# Varying a minibinder against LSm8

An exposed β-strand edge poses a double chemical problem. Its backbone needs hydrogen-bond partners in the right geometry, while the greasy side chains around it need cover from water. The site considered here, on U6 snRNA-associated Sm-like protein LSm8, combines strand edges with neighbouring helices and loops.

The target sequence: MTSALENYINRTVAVITSDGRMIVGTLKGFDQTINLILDESHERVFSSSQGVEQVVLGLYIVRGDNVAVIGEIDEETDSALDLGNIRAEPLNSVVH

The 63-residue starting binder: PEERIYEKDNIKIIVRVLEDGRYRLIFYRDGREEAEVTVDSEIDAEYMVYFVLSSDNFFFIPR

The two are predicted to dock like this:
Amino acid sequence: MTSALENYINRTVAVITSDGRMIVGTLKGFDQTINLILDESHERVFSSSQGVEQVVLGLYIVRGDNVAVIGEIDEETDSALDLGNIRAEPLNSVVH
Amino acid sequence: PEERIYEKDNIKIIVRVLEDGRYRLIFYRDGREEAEVTVDSEIDAEYMVYFVLSSDNFFFIPR
């Protein structure tokens, strides 16, 4: 698990926490318990009325016991996410 | 009130409404439960589902 994180060093990642927060930032470090050090980070806060708000955090540490999902974000992926449309148009990406 | 099931490739996500009105997302890869996230609203749940299914480069942190 921790060896996979080495590939993400200095990349922009989105971290989804077990309590339902999404923190986006540049991964600068991690330890054996998956505590993450994010730089230039912000939290994305979702609202049905205003889409996604960004709350600047700067240098932020995500506790390893709270980390659930880590994914790399790039400009193409991020711009393809039309956050304003998600709340009006549920994504039905699964066809049975 | 019900469960919603989202699938793409080898990833499955179940969104379940909890008794307290929150939503639990259960993430599966290759049929194996890898992670759970609890959020306060349906829109949070749908956004996180969308992000995970739209991203090609992510992984779960097992507990």

All structures and binding effects described here were computed by a prediction model, not measured in a laboratory. In each round, a script mutated the parent, meaning the best design so far.

## Round 1: p.Glu7Leu + p.Val37Lys

Due to p.Glu7Leu + p.Val37Lys, the predicted interaction was severely undermined, and the parent stayed. Binder Val37 had rested against target Ile16, Thr17 and Ser18, whereas binder Glu7 only grazed the target. The variant could not be placed reliably. Burying a charged lysine near Ile16 is a plausible cause, though neither mutation was tested alone.

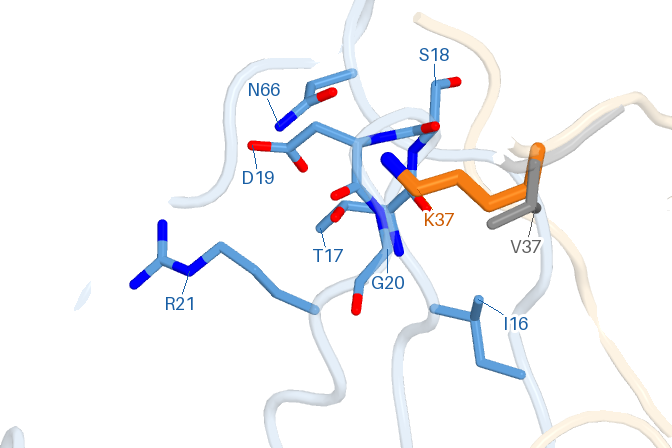
The p.Val37Lys site with the variant laid onto the parent's pose, showing the old side chain in gray, the new in orange, and target residues including Ile16, Thr17 and Ser18 in blue. These views use one predicted model apiece and draw its polar contacts as dashes; the discussion ignores those that don't recur across predictions.

## Round 2: p.Asp44Glu + p.Phe59Ile

The binder with p.Asp44Glu + p.Phe59Ile was predicted to outbind the parent by a wide margin, and replaced it. Binder Glu44 lay against target Phe46, as aspartate had. Binder Phe59 had touched target Met1, Leu5, Tyr8 and Ile70; isoleucine kept only the Leu5 contact and the backbone hydrogen bond to Ile70. Contacts alone do not explain the gain, although β-branched isoleucine generally suits strands, and glutamate suits helices better than aspartate.

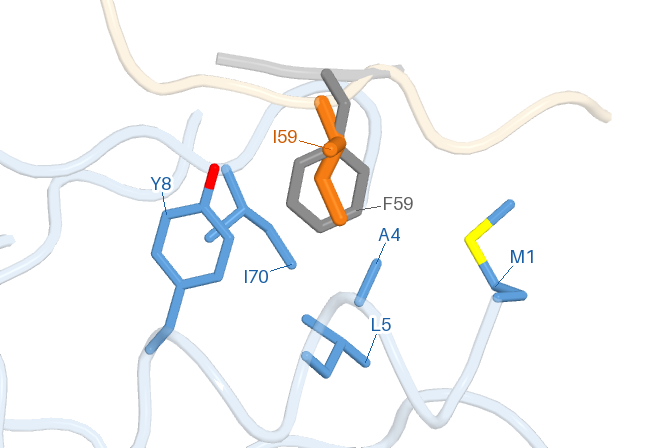
The p.Phe59Ile site beside target Leu5, Tyr8 and Ile70.

## Round 3: p.Ser54Leu + p.Phe58Leu

Under p.Ser54Leu + p.Phe58Leu, modelled affinity hardly moved, and neither mutation was kept. Binder Ser54 had skimmed target Thr77, while leucine reached Ala80 and Leu81. However, binder position 58 lost its backbone hydrogen bond to target Tyr8, and binder Asn57 lost bonds to target Tyr8 and Glu72. These gains and losses may have cancelled.

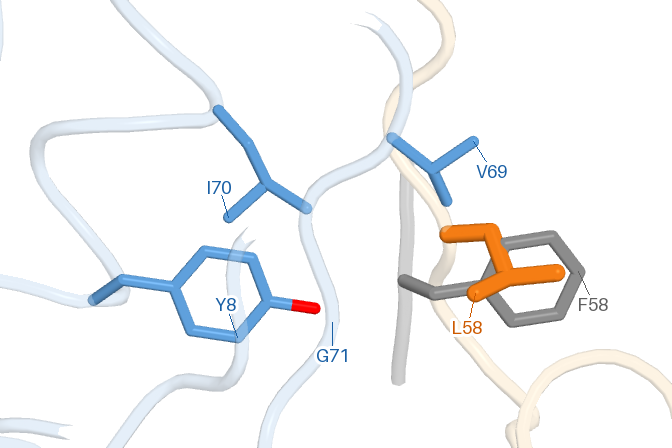
The p.Phe58Leu site near target Tyr8, Val69, Ile70 and Gly71.

## Round 4: p.Glu3Asp + p.Ile61Met

The pair p.Glu3Asp + p.Ile61Met seemed to leave predicted affinity intact, so the parent remained. Binder Met61 reproduced isoleucine's contacts with target Ile34, Val67, Ala68 and Ile70, suggesting that either hydrophobic shape fitted. Binder position 3 gave up only a faint contact with the target's tail.

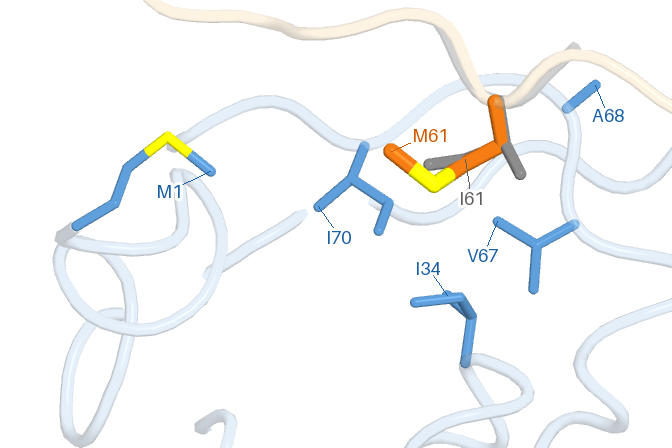
The p.Ile61Met site among target Ile34, Val67, Ala68 and Ile70.

## Round 5: p.Glu44Asp + p.Tyr47Asn

Once p.Glu44Asp + p.Tyr47Asn was introduced, binding was expected to decrease, and the variant was dropped. Binder Tyr47 had spanned target Met22, Phe46, Val52, Leu81, Leu83 and Ile86 while hydrogen-bonding to Arg44. The smaller asparagine reached only Phe46, which binder Asp44 now scarcely touched. Either loss could have contributed.

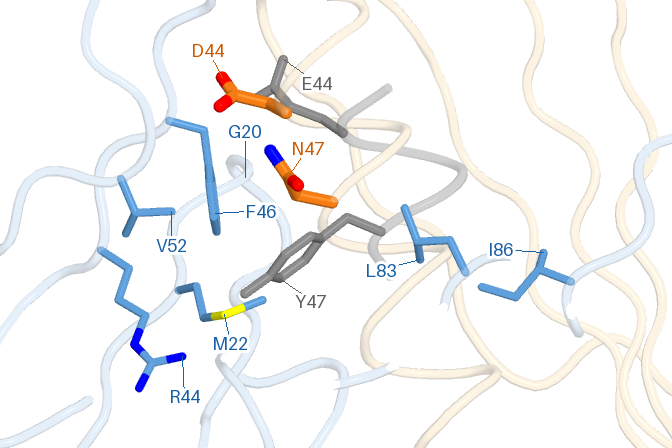
The p.Glu44Asp + p.Tyr47Asn sites with target Met22, Arg44, Phe46 and Ile86.

## Round 6: p.Glu3Leu + p.Ile61Met

Due to p.Glu3Leu + p.Ile61Met, the modelled interaction was weakened, and the parent stood. Binder Met61 kept isoleucine's contacts and added target Met1 and Leu5, while binder Leu3 merely brushed target Val94. This variant differed from that of round 4 only at position 3, which implicates leucine in place of an acidic residue, though its sparse contacts do not show why.

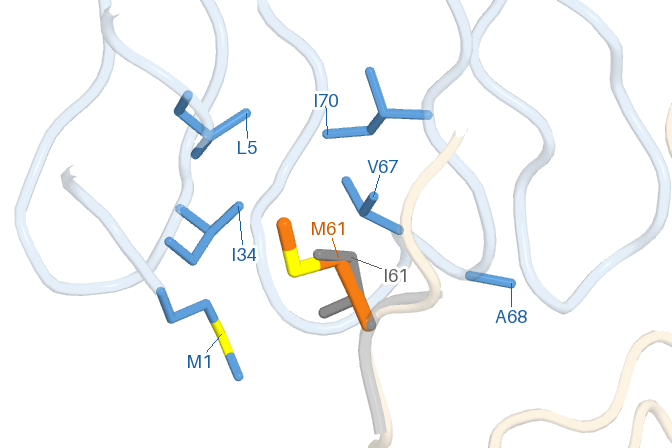
The p.Ile61Met site with target Met1, Leu5, Ile34 and Val67.

## Round 7: p.Phe58Trp

The binder with p.Phe58Trp was predicted to underperform the parent and was set aside. Tryptophan lay across target Val69, Ile70 and Gly71, but the backbone hydrogen bond to target Tyr8 disappeared, and binder Phe51 lost its packing against target Ile16 and Gly71. The bulky indole may have gained its own contacts by displacing its neighbours.

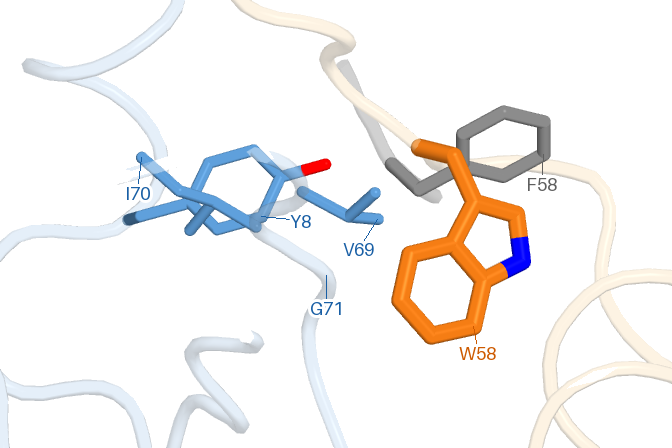
The p.Phe58Trp site beside target Tyr8, Val69, Ile70 and Gly71.

## Round 8: p.Phe58Pro + p.Arg63Gln

Under p.Phe58Pro + p.Arg63Gln, computed affinity moved upward, giving a new parent. Binder Arg63 had only grazed target Asp65; glutamine hydrogen-bonded to target Ser18 and the Val67 backbone. Binder Pro58 made little contact, and some hydrogen bonds to target Tyr8 and the Ser18 backbone were lost, but binder Ile59 gained target Ala4 and Tyr8. Proline may have stiffened the loop, or glutamine may have secured the chain's end.

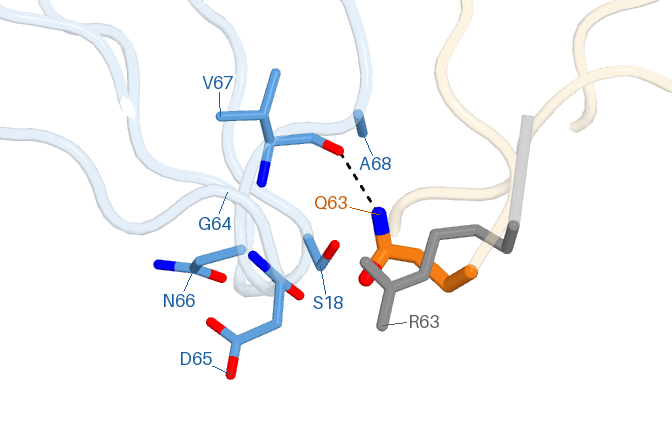
The p.Arg63Gln site near target Ser18, Asp65 and Val67.

## Round 9: p.Ile59Trp

The mutation p.Ile59Trp seemed to diminish predicted affinity and was not retained. Tryptophan preserved the contacts with target Ala4 and Leu5 and the backbone bond to Ile70, but traded Tyr8 for packing against Ile34 and Ile70. Together with round 2, this suggests that a compact branched side chain fitted here better than an aromatic ring.

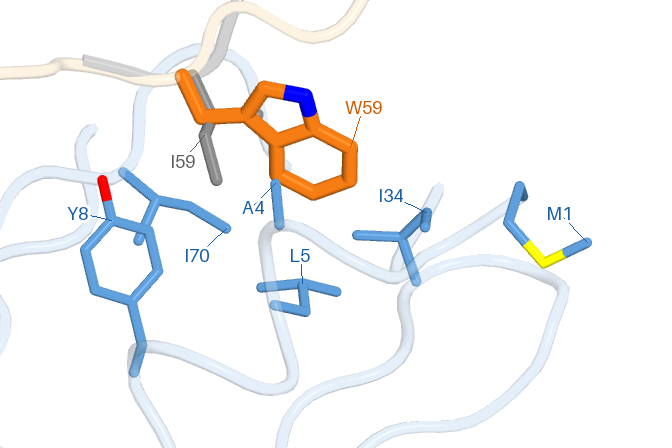
The p.Ile59Trp site among target Ala4, Leu5, Tyr8, Ile34 and Ile70.

## Round 10: p.Ile61Val

With p.Ile61Val in place, binding was expected to stay level with the parent, which was kept. The shorter valine lost target Met1 and Ile34 but held Val67 and Ala68, including the backbone bond to Ala68. Strand pairing and nearby packing apparently mattered more than reach.

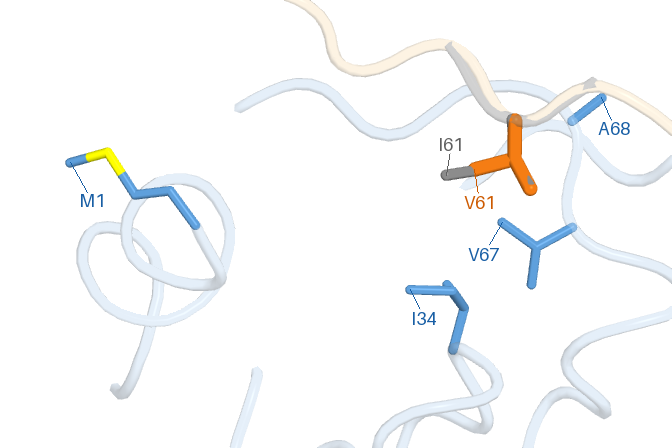
The p.Ile61Val site with target Met1, Ile34, Val67 and Ala68.

## Round 11: p.Tyr47Asn + p.Tyr50Lys

After p.Tyr47Asn + p.Tyr50Lys, the predicted interaction was essentially undisturbed, and the parent stayed. Binder Asn47 again retained only target Phe46. Binder Tyr50 had covered target Ala80, Leu81 and Leu91; lysine lay against Leu81, Leu83 and Ile86. Its hydrocarbon stem may have partly replaced the Tyr47 ring. Alternatively, the decline in round 5 may have owed more to binder Asp44.

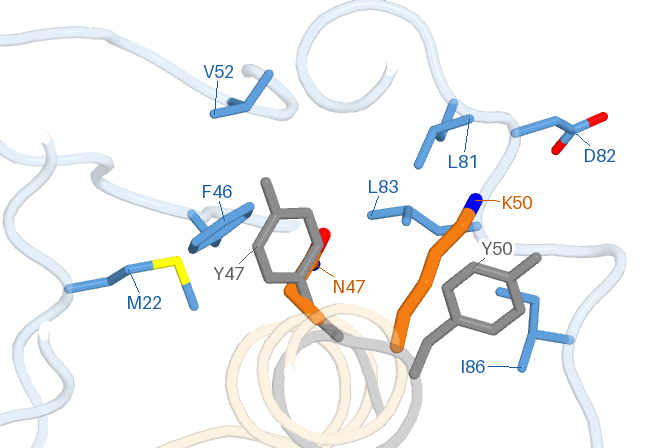
The p.Tyr47Asn + p.Tyr50Lys sites beside target Phe46, Leu81, Leu83 and Ile86.

## Round 12: p.Val37Tyr + p.Pro58Trp

The binder with p.Val37Tyr + p.Pro58Trp fell far short of the parent in predicted binding and was discarded. Binder Val37 had sat against target Ile16, with binder Pro58 skimming target Val69 and Ile70. No trustworthy arrangement of the new complex emerged. Crowding at either position is plausible, and Trp58 had already been unfavourable alone.

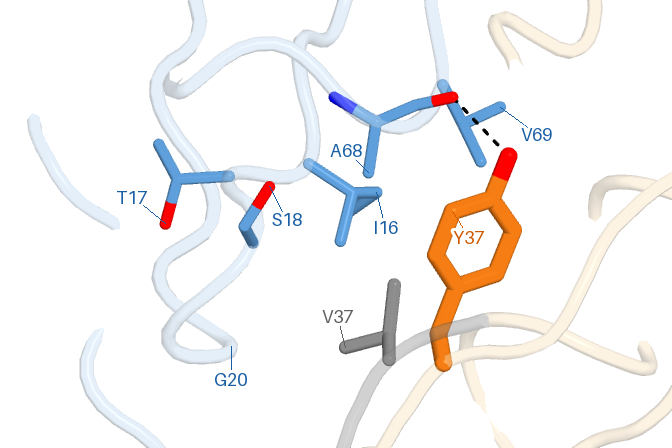
The p.Val37Tyr site with target Ile16, Thr17, Ser18 and Gly20.

## Round 13: p.Val37Thr

Under p.Val37Thr, modelled affinity rose, and the variant became the parent. Threonine kept valine's contact with target Ile16, added Ser18, and hydrogen-bonded to the backbone of Thr17, Ser18 and Gly20. It resembles valine with one methyl exchanged for a hydroxyl, so it probably satisfied this polar turn without crowding it. The gain came even though binder Gln63 lost its hold on target Ser18.

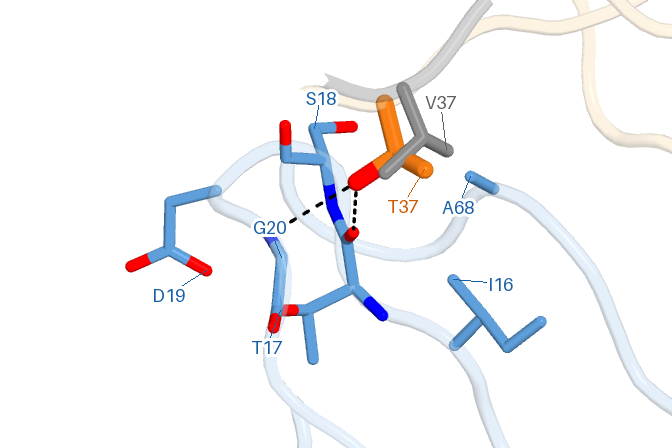
The p.Val37Thr site beside target Ile16, Thr17, Ser18 and Gly20.

## Round 14: p.Ala35Ile + p.Ile59Asn

The pair p.Ala35Ile + p.Ile59Asn seemed to diminish computed affinity sharply and was rejected. Binder Asn59 hydrogen-bonded to target Tyr8 but surrendered isoleucine's packing against Ala4, Leu5 and Tyr8. Binder Ile35 touched target Ala68, as alanine had, while binder Thr37 lost target Ile16. A polar amide on a greasy patch probably hurt, though bulk at position 35 may share the blame.

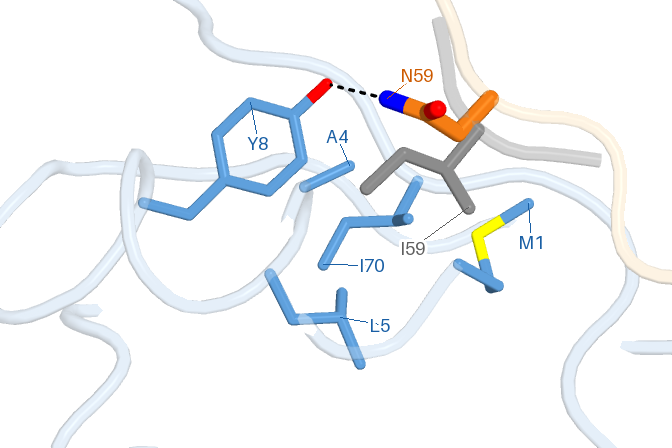
The p.Ile59Asn site near target Ala4, Leu5, Tyr8 and Ile70.

## Round 15: p.Glu36Met + p.Ile61Val

Once p.Glu36Met + p.Ile61Val was introduced, binding was expected to hold about level, leaving the parent in place. Binder position 36 only brushed target Ser18 and Ala68 with either side chain. Binder Val61 preserved the contacts with target Ile34, Val67 and Ala68, consistent with its tolerance in round 10.

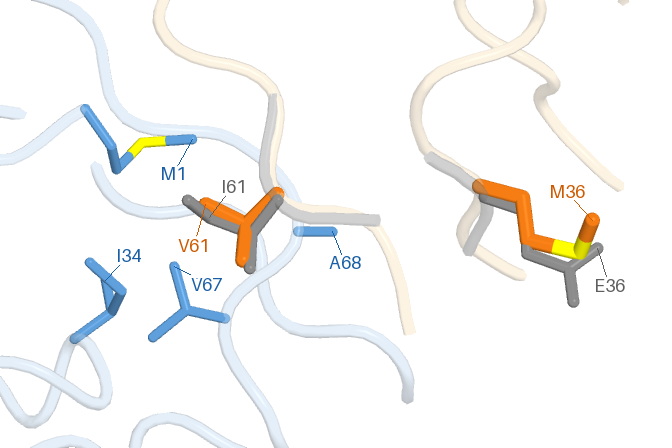
The p.Glu36Met + p.Ile61Val sites with target Met1, Ile34, Val67 and Ala68.

## Round 16: p.Tyr50Lys

With p.Tyr50Lys, the modelled interaction was largely undisturbed, and the mutation was not adopted. Lysine kept target Ala80 and Leu81 but lost tyrosine's contacts with Ile86 and Leu91. An aromatic ring therefore appeared dispensable at this helix position.

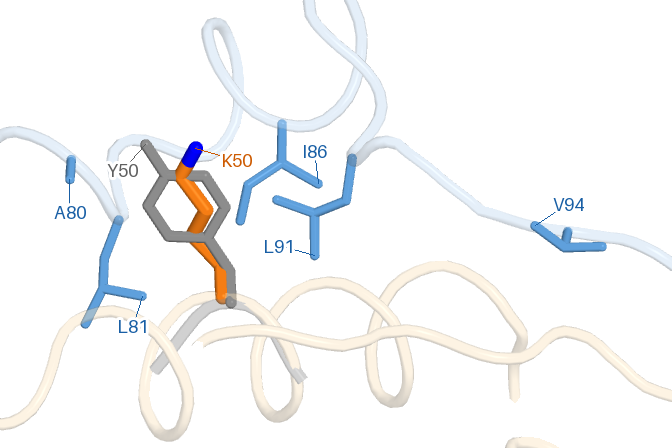
The p.Tyr50Lys site beside target Ala80, Leu81, Ile86 and Leu91.

## The resulting design

The best design came from round 13 and carried p.Val37Thr + p.Asp44Glu + p.Phe58Pro + p.Phe59Ile + p.Arg63Gln. Its predicted binding was far better than that of the start, and its interface was modelled with confidence.

The final sequence: PEERIYEKDNIKIIVRVLEDGRYRLIFYRDGREEAETTVDSEIEAEYMVYFVLSSDNPIFIPQ

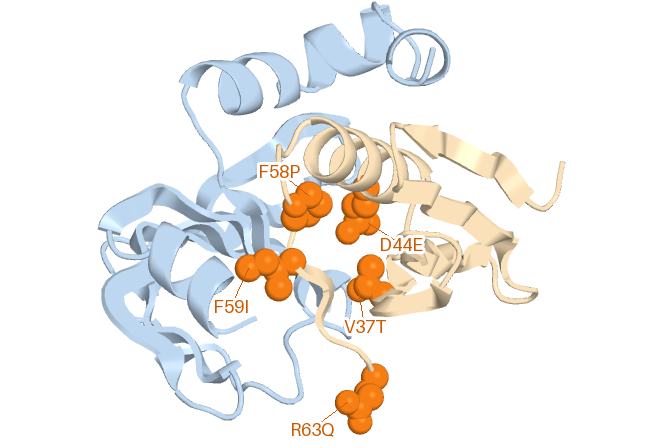
The whole final complex, with the target in pale blue, the binder in pale orange and side chains that differ from the start as orange spheres.

## What LSm8 wants from a binder

The predictions favoured a binder strand paired with target Ile70 and Ala68 through the backbone of binder positions 59 and 61. Position 59 did best with isoleucine against target Ala4, Leu5 and Tyr8, while position 61 accepted isoleucine, valine and, in one pairing, methionine. At binder position 37, small, hydroxyl-bearing threonine gave the only gain traced to a single mutation.

The binder's helix covered the neighbouring hydrophobic surface with Tyr47, Met48, Tyr50 and Phe51, although the two tyrosines could be replaced together at little predicted cost, and the other two were never varied. Binder Glu44, Pro58 and Gln63 each arrived in a favourable pair, so their individual value is unresolved.

The predictions argued against tryptophan at binder positions 58 and 59. Less directly, since these came in pairs, they also disfavoured lysine or tyrosine at 37, asparagine at 59 and leucine at 3.